# Changing a nanobody against a WYL domain-containing protein

Our target was a WYL domain-containing protein from Planctomycetota.

Target sequence: MTTLTLDPVNSTTPAMVTSPRRRKAPTPQQMLRIAMLDSDQWAVELDYADSKGKRTRRTVSPIRFSTPDRFLGLCLCREQPRQFYLDRCSNIRIVRSDDIIMPVAMVQLDD

Starting nanobody, numbered sequentially along the chain: EVQLVESGGGLVQTGGSLRLSCTASGSTPRFVLMGWYRQVPGTQYELVAGILSSGITLYEDSVKGRFTISRDNAKNTLYLQMNSLKPEDTGMYYCAGLDPDTNEDSWGQGTQVTVSS

In silico complex, binder last:
């Protein structure tokens, strides 16, 4: 994947020029790709539903996409690489690597 | 709050060059990704060129070898050197940066680039 796409917002500026005025979060794929490319600076936090449907909040250092819908990532909570399915990820947020203090707790989410 | 201001657009003939500048002012964060976007006709803005906080650069395939992104951290300024311009490069170019604290993009007002035949 070589192209990053962000959904822009329009500006309410007057006259003949229109620029984005409403900010929008990057797509999950963009955030993961950025954290893969710039892993010394950035990681991600995300909610993940395992195969049994149990949801946890994890901190992950993504390594690479294995397929368009699956990626290899270092789960910092377990300090082990594993595969993550994109359709089981939600609430993805880029976080600063400098703010991560090991060991990282894996937080169980309700439901 | 951060403000991004673009400049350097204009009218140029095919084969010509332009240099875009984007200056960040205000409470400028360390952007996750800062770059130049242009609108793909009909739908969405696409990243033309970007620079990650580590310095890694990204380019759309159609501009590789013709455009060069760079930054001057002392001036909080991002540059896009555009060479060998083609009519299909015509468009509104926006500077944007991904803010790590909000996880949202900050956008400038845009600067027009017009490449004549």
């Amino acid at each position: 994947m070589t192209t990053l796409t962000l959904d822009p917002v329009n500006s309410t500026t007057p006259a003949m020029v229109t620029s984005p005025r409403r900010r929008k979060a990057p797509t999950p794929q963009q955030m993961l790709r950025i954290a893969m490319l710039d892993s010394d600076q950035w990681a991600v936090e995300l909610d993940y539903a395992d195969s049994k449907g149990k949801r946890t909040r994890r901190t992950v250092s993504p390594i690479r996409f294995s397929t368009p819908d699956r990626f290899l990532g270092l789960c910092l909570c377990r300090e082990q690489p594993r595969q993550f399915y994109l359709d089981r990820c939600s609430n993805i947020r880029i976080v600063r690597s400098d703010d991560i203090i090991m060991p990282v707790a894996m937080v169980q989410l309700d439901d | 709050e951060v403000q991004l201001v673009e400049s350097g657009g204009g009218l140029v003939q095919t084969g010509g060059s332009l240099r875009l500048s984007c200056t960040a002012s205000g409470s400028t964060p360390r952007f996750v990704l800062m770059g130049w976007y242009r609108q793909v006709p009909g739908t969405q803005y696409e990243l033309v060129a970007g620079i990650l906080s580590s310095g890694i650069t990204l380019y759309e395939d159609s501009v590789k070898g013709r455009f060069t992104i760079s930054r001057d951290n002392a001036k909080n300024t991002l540059y896009l050197q555009m060479n060998s311009l083609k009519p299909e490069d015509t468009g509104m170019y926006y500077c944007a940066g991904l803010d790590p604290d909000t996880n949202e993009d900050s956008w400038g007002q845009g600067t027009q680039v017009t490449v004549s035949s």

All the structures and binding effects here came from computation, and none was measured.

## Pro100 to Trp

We began in the nanobody's CDR3, with Pro100 to Trp, and the design ranked far lower. Proline had rested against the target's Trp42; with tryptophan, no reliable binding pose emerged. Perhaps the large ring did not fit there.

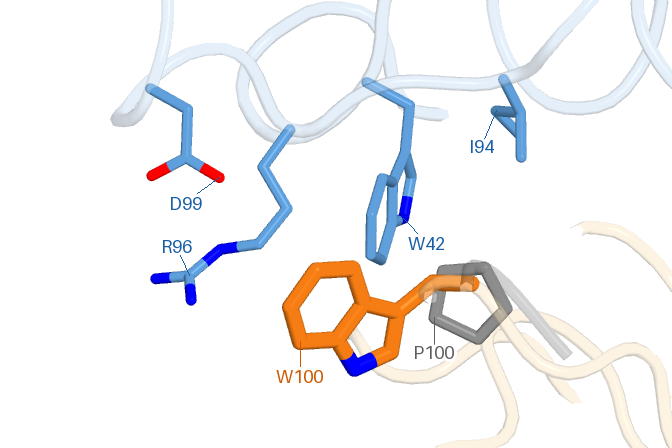
Pro100 to Trp near the target's Trp42, Ile94, Arg96 and Asp99, with the old side chain gray, the new one orange and target residues blue. In every panel, a dashed line is a polar contact in that particular model; a bond that most other predictions lack is treated as absent in the text.

## Glu104 to Leu

Further along CDR3, Glu104 to Leu strengthened the modelled interaction. Glutamate had packed against the target's Arg23 without forming a salt bridge. Leucine kept that contact and reached Lys24 and Ala25 too, suggesting that this target loop offered useful nonpolar surface despite its charges. This became the baseline.

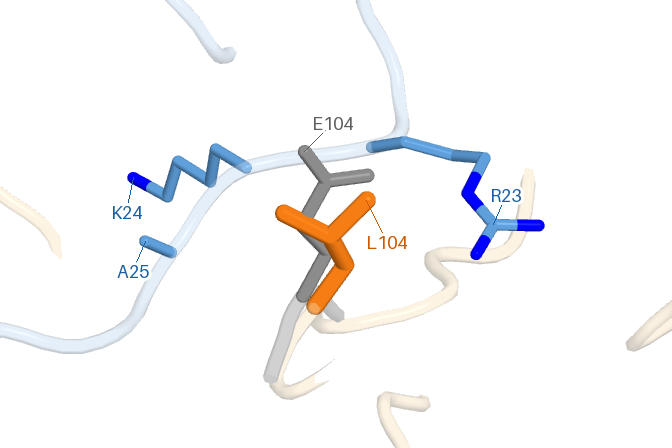
Glu104 to Leu beside the target's Arg23, Lys24 and Ala25.

## Asn103 to Gln

Asn103 to Gln, in CDR3, left the ranking about level. The longer amide still touched the target's Arg93 and hydrogen-bonded to its Ile94 backbone, but stopped packing against Ile94. As the pose shifted, the nanobody's Asp99 gained a salt bridge to target Arg23, while its Asp101 lost a backbone hydrogen bond to Arg93. These may have cancelled out. We kept the baseline.

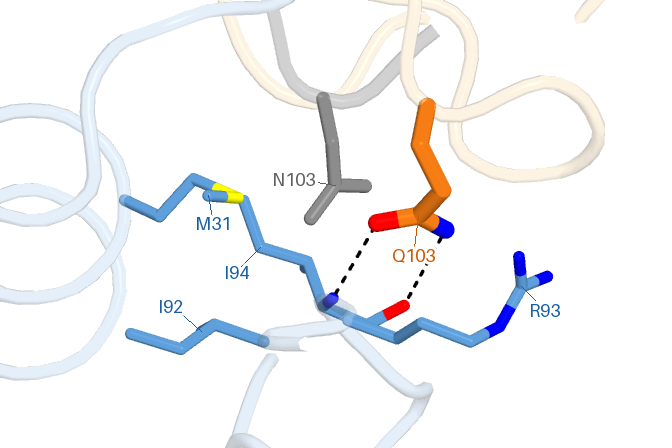
Asn103 to Gln among the target's Met31, Ile92, Arg93 and Ile94.

## Ser54 to Gly, Ile56 to Arg, Asp105 to Glu

Next, CDR2's Ser54 to Gly and Ile56 to Arg joined CDR3's Asp105 to Glu. Predicted binding hardly moved, so the baseline stood. Glycine gave up serine's side-chain hydrogen bond to the target's Asp38 but kept the backbone one. Arginine, like isoleucine, only grazed target Leu37, and Glu105 preserved a backbone-to-backbone hydrogen bond with target Lys24.

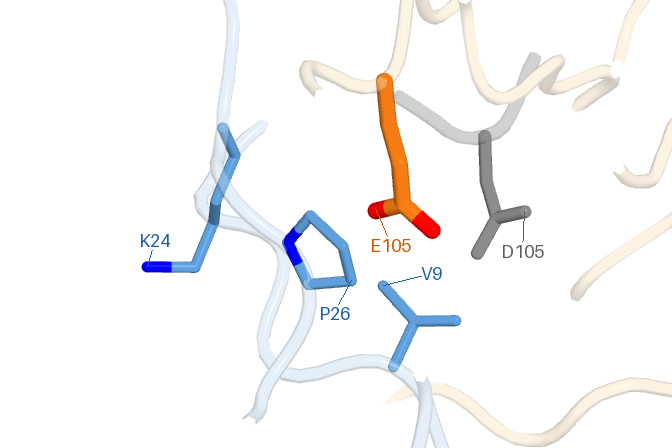
Asp105 to Glu near the target's Val9, Lys24 and Pro26.

## Asp105 to Ser

On its own, Asp105 to Ser performed much like the baseline in silico and was not retained. The bond to the target's Lys24 survived again. Because it joined two backbones, the side chain probably mattered little.

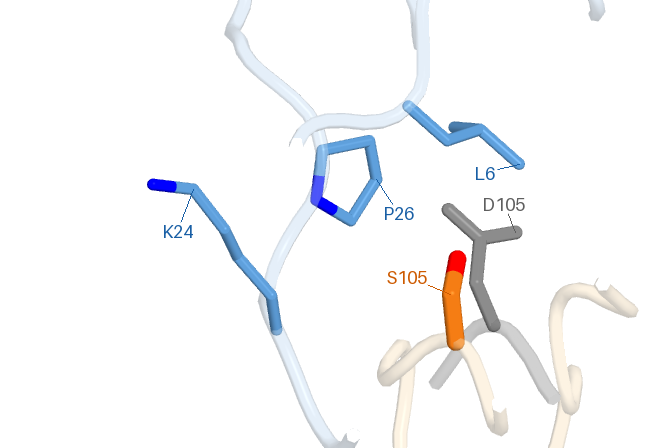
Asp105 to Ser near the target's Leu6, Lys24 and Pro26.

## Val32 to Ile, Leu98 to Asp

With Val32 to Ile in CDR1 and Leu98 to Asp in CDR3, the design was predicted to bind far worse. Valine had sat against the target's Trp42 and Ile94, and leucine against its Pro26; now the model found no dependable pose. Crowding at 32 or a charge at the nonpolar contact of 98 could have been responsible.

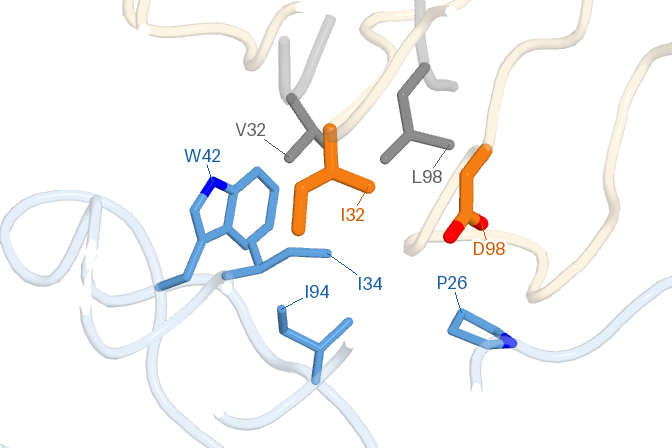
Val32 to Ile and Leu98 to Asp with the target's Pro26, Ile34, Trp42 and Ile94.

## Asn103 to Arg, Asp105 to Glu

Pairing Asn103 to Arg with Asp105 to Glu made the modelled interaction much weaker. Both positions kept their hydrogen bonds to the target backbone, but Arg103 brought a positive charge close to the target's Arg93. The pose moved: nanobody Val32 gained packing on target Ile34, and nanobody Asp101 lost its bond to Arg93. Since Glu105 had been tolerated earlier, repulsion between the arginines was the likelier cause.

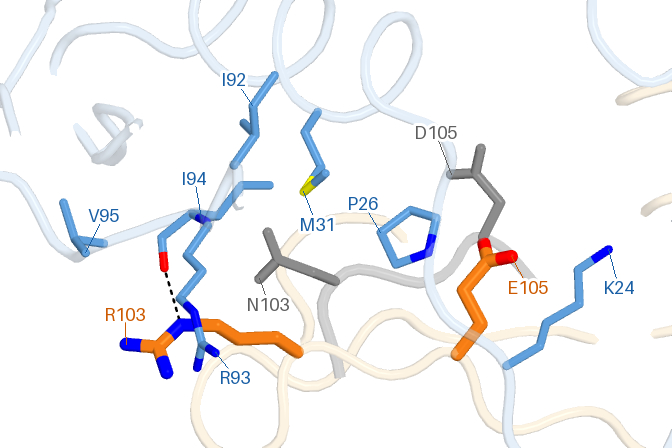
Asn103 to Arg and Asp105 to Glu with target residues including Lys24, Arg93 and Ile94.

## Leu52 to Met, Leu98 to Phe, Asn103 to Ser

The design combining CDR2's Leu52 to Met with Leu98 to Phe and Asn103 to Ser ranked far lower. Leu52 had covered Ile34, Leu37 and Asp38 around a target helix, Leu98 had met target Pro26, and Asn103 had held target Arg93 and Ile94. With all these altered and no convincing pose to inspect, we could not single out a cause.

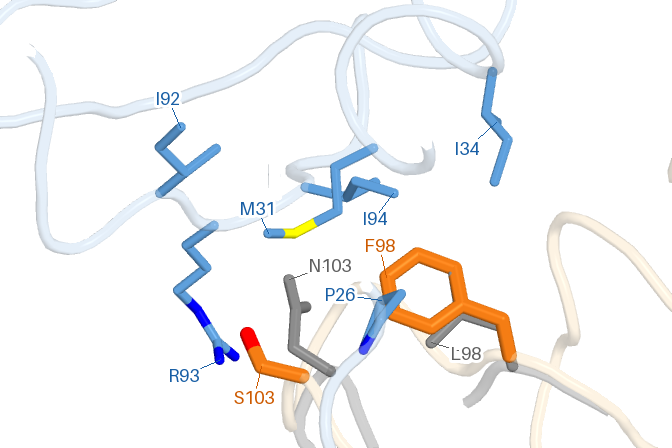
Asn103 to Ser and Leu98 to Phe, overlaid on the earlier pose, near target residues including Pro26, Arg93 and Ile94.

## Leu58 to Asp, Pro100 to Glu

Then came Leu58 to Asp in CDR2 and Pro100 to Glu in CDR3, which together outperformed the baseline in silico. Asp58 kept leucine's contact with the target's Leu37 and added a salt bridge to its Arg33. Glu100 still lay against target Trp42 and turned proline's packing on Arg96 into a salt bridge. Each acid thus met a target arginine while preserving packing, though we could not divide the credit.

Elsewhere, the nanobody's Tyr37 gained a hydrogen bond to target Gln30, while its Ser53 lost those to target Asp38 and Trp42. We carried both changes forward.

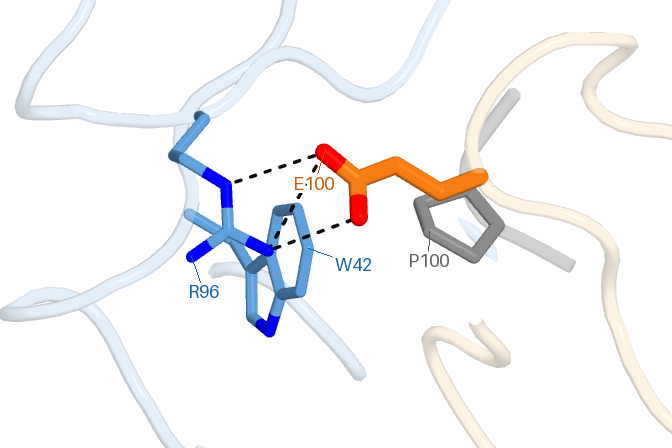
Pro100 to Glu beside the target's Trp42 and Arg96.

## Thr102 to Asp

Thr102 to Asp, in CDR3, was about as likely to bind as the new baseline, by the model. Threonine had only brushed the target's Arg93. Aspartate formed a salt bridge with target Arg23, to which the nanobody's Ser106 also hydrogen-bonded. These added contacts did not explain the flat result, and threonine stayed.

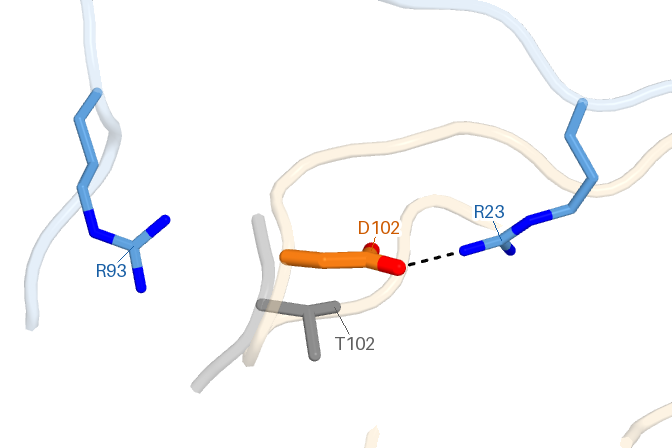
Thr102 to Asp with the target's Arg23 and Arg93.

## Leu98 to Asp, Thr102 to Ser

Leu98 to Asp, this time with Thr102 to Ser, underperformed badly in silico. No trustworthy pose remained. Thr102 had made little contact and had tolerated aspartate, so suspicion fell on losing leucine's nonpolar fit against the target's Pro26.

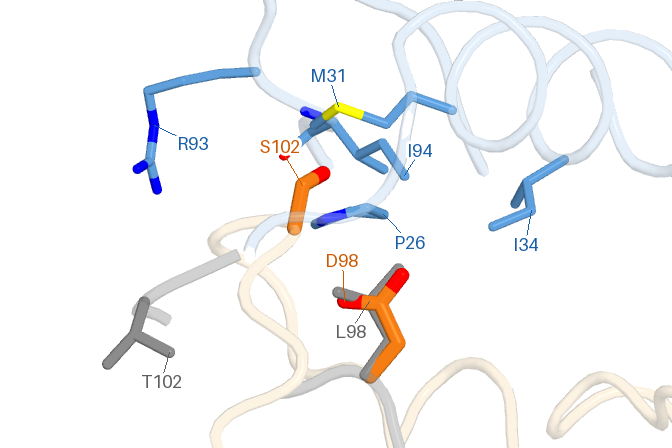
Thr102 to Ser and Leu98 to Asp, overlaid on the earlier pose, near target residues including Pro26 and Arg93.

## Leu52 to Glu, Leu98 to Thr, Asp101 to Leu

When Leu52 to Glu, Leu98 to Thr and Asp101 to Leu came together, predicted binding fell sharply. The leucines had packed against the target's Ile34 and Pro26, and Asp101 had made a backbone hydrogen bond to its Arg93. The model could not place this design with confidence, plausibly because polar groups had replaced hydrophobic contacts.

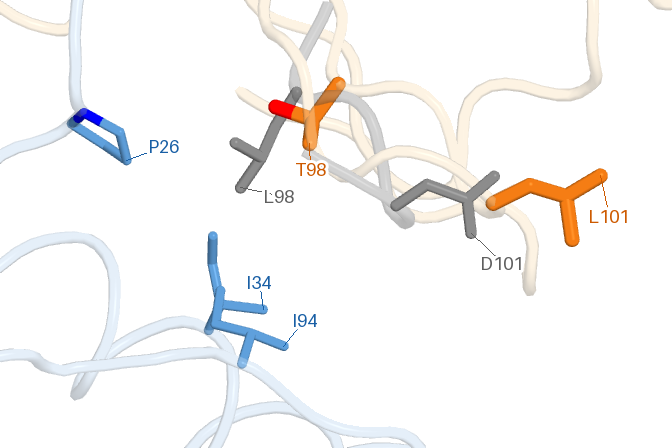
Leu98 to Thr and Asp101 to Leu, overlaid on the earlier pose, with the target's Pro26, Ile34 and Ile94.

## Asp101 to Tyr

Asp101 to Tyr made no real difference to the ranking, and the baseline held. The backbone hydrogen bond to the target's Arg93 persisted, and the ring added no contact, suggesting that this CDR3 side chain contributed little.

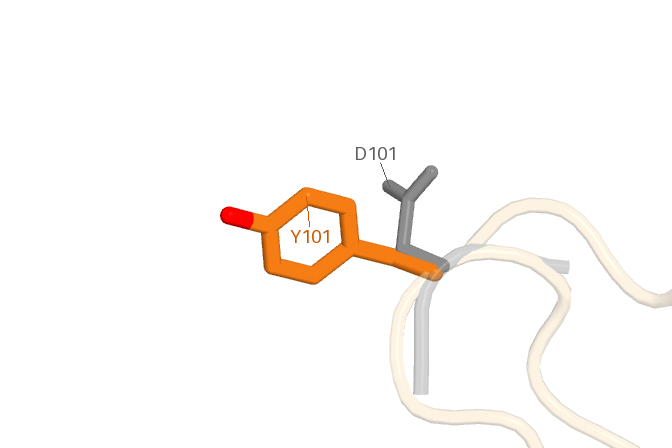
Asp101 to Tyr, with no target residue near enough to be drawn.

## Asp101 to Asn, Asn103 to Ser, Asp105 to Ala

By the model, Asp101 to Asn, Asn103 to Ser and Asp105 to Ala made the nanobody far less likely to bind. Its pose became uncertain. Positions 101 and 105 had bonded through backbone atoms and accepted other side chains, whereas Asn103 had packed against the target's Met31, Arg93 and Ile94 and bonded to the Ile94 backbone. Serine may have been too short for that job, although it was never tested alone.

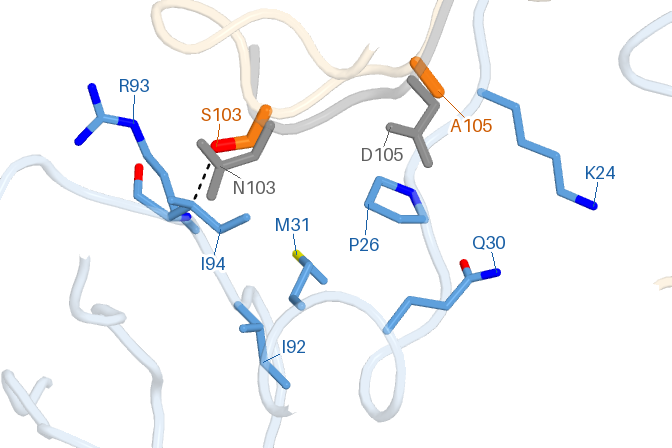
Asn103 to Ser and Asp105 to Ala near target residues including Lys24, Met31, Arg93 and Ile94.

## Asn103 to Gln, Asp105 to Leu

With Asn103 to Gln and Asp105 to Leu, the modelled interaction stayed about as strong. Glutamine lost the target's Met31 but held its Arg93 and Ile94. Leucine kept the backbone bond to target Lys24 and added packing on Pro26. Neither change was adopted.

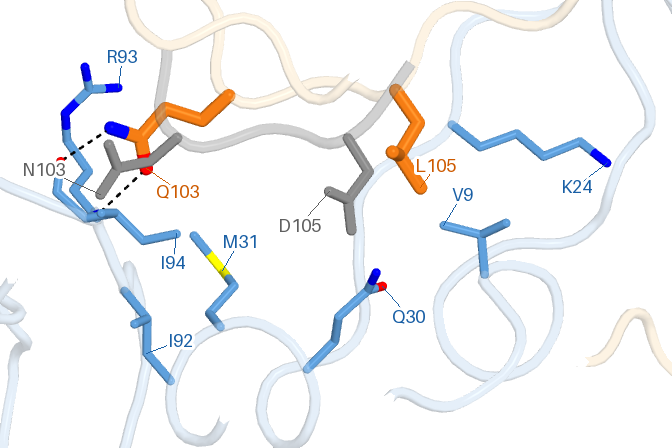
Asn103 to Gln and Asp105 to Leu near target residues including Lys24, Met31, Arg93 and Ile94.

## Leu33 to Gln, Asn103 to Gln, Asp105 to Ser

Combining CDR1's Leu33 to Gln with Asn103 to Gln and Asp105 to Ser gave a design predicted to bind better. Gln33 packed against the target's Ile34, as leucine had, and its amide added a hydrogen bond to target Gln30. Gln103 and Ser105 kept their bonds to the target backbone, though nanobody Asp101 lost its bond to Arg93. The changes at 103 and 105 had each been neutral on an earlier baseline, which pointed toward Gln33 without proving it. All three entered the baseline.

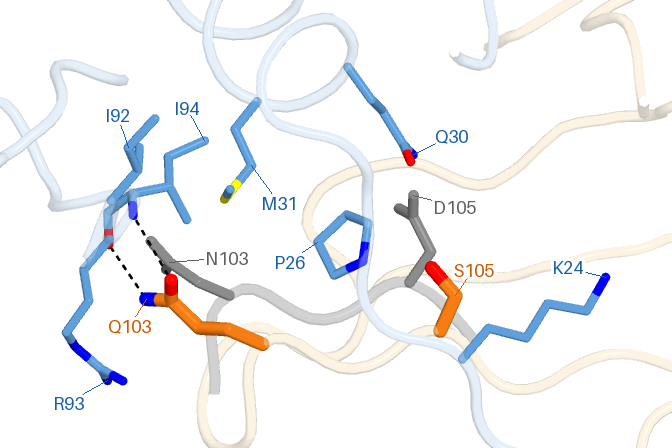
Asn103 to Gln and Asp105 to Ser near target residues including Lys24, Gln30, Arg93 and Ile94.

## Glu100 to His, Asp101 to Asn

Glu100 to His with Asp101 to Asn ranked far lower. Histidine still touched the target's Trp42, but the salt bridge to Arg96 was gone, and Asn101 made no lasting contact. The pose shifted, costing nanobody Ser53 its hydrogen bond to target Gln41, among other rearrangements. Losing the acid at 100 seemed the likeliest explanation.

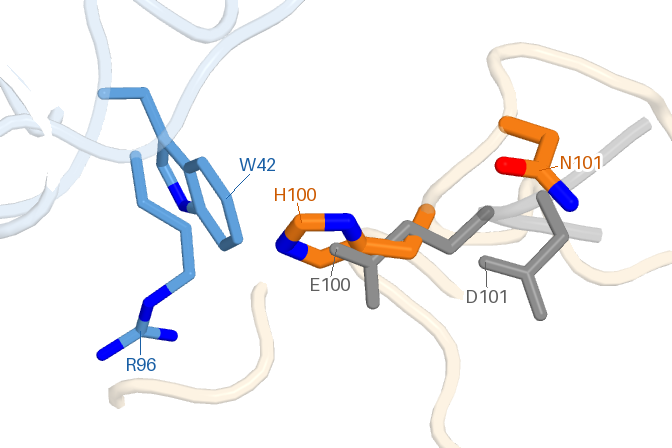
Glu100 to His and Asp101 to Asn with the target's Trp42 and Arg96.

## What this target wants from a binder

The best design carried Leu33 to Gln, Leu58 to Asp, Pro100 to Glu, Asn103 to Gln, Glu104 to Leu and Asp105 to Ser. It ranked far above the start, with a confidently predicted interface.

Final nanobody: EVQLVESGGGLVQTGGSLRLSCTASGSTPRFVQMGWYRQVPGTQYELVAGILSSGITDYEDSVKGRFTISRDNAKNTLYLQMNSLKPEDTGMYYCAGLDEDTQLSSWGQGTQVTVSS

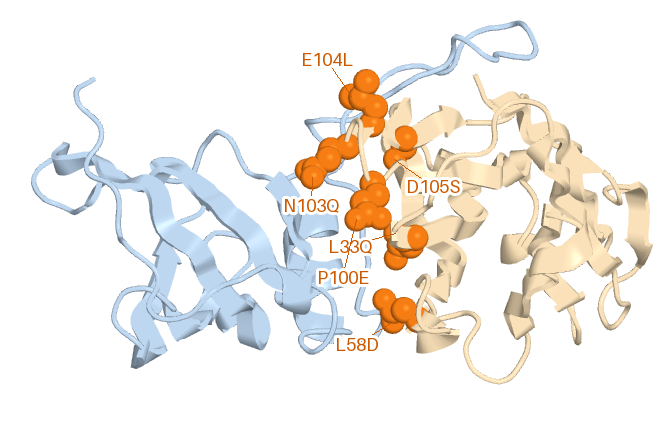
The whole final complex, with the target pale blue, the nanobody pale orange and side chains that differ from the start as orange spheres.

The predictions favored acids at nanobody positions 58 and 100, facing the target's Arg33 and Arg96. They favored amides at 33, reaching target Gln30, and at 103, where asparagine or glutamine bonded to the target's Ile94 backbone. Nonpolar contacts came from the nanobody's Val32 against target Ile34, Trp42 and Ile94, its Leu52 against Ile34, its Leu98 against Pro26 and its Leu104 against Ala25. Position 105 worked through its backbone and accepted varied side chains.

The predictions argued against tryptophan at nanobody position 100 and, on evidence from combined changes, against histidine there, arginine or serine at 103, and disturbing Val32, Leu52 or Leu98. Every design that replaced Leu98 ranked far lower, though always with other changes present. And an extra salt bridge, as at 102, did not guarantee better predicted binding.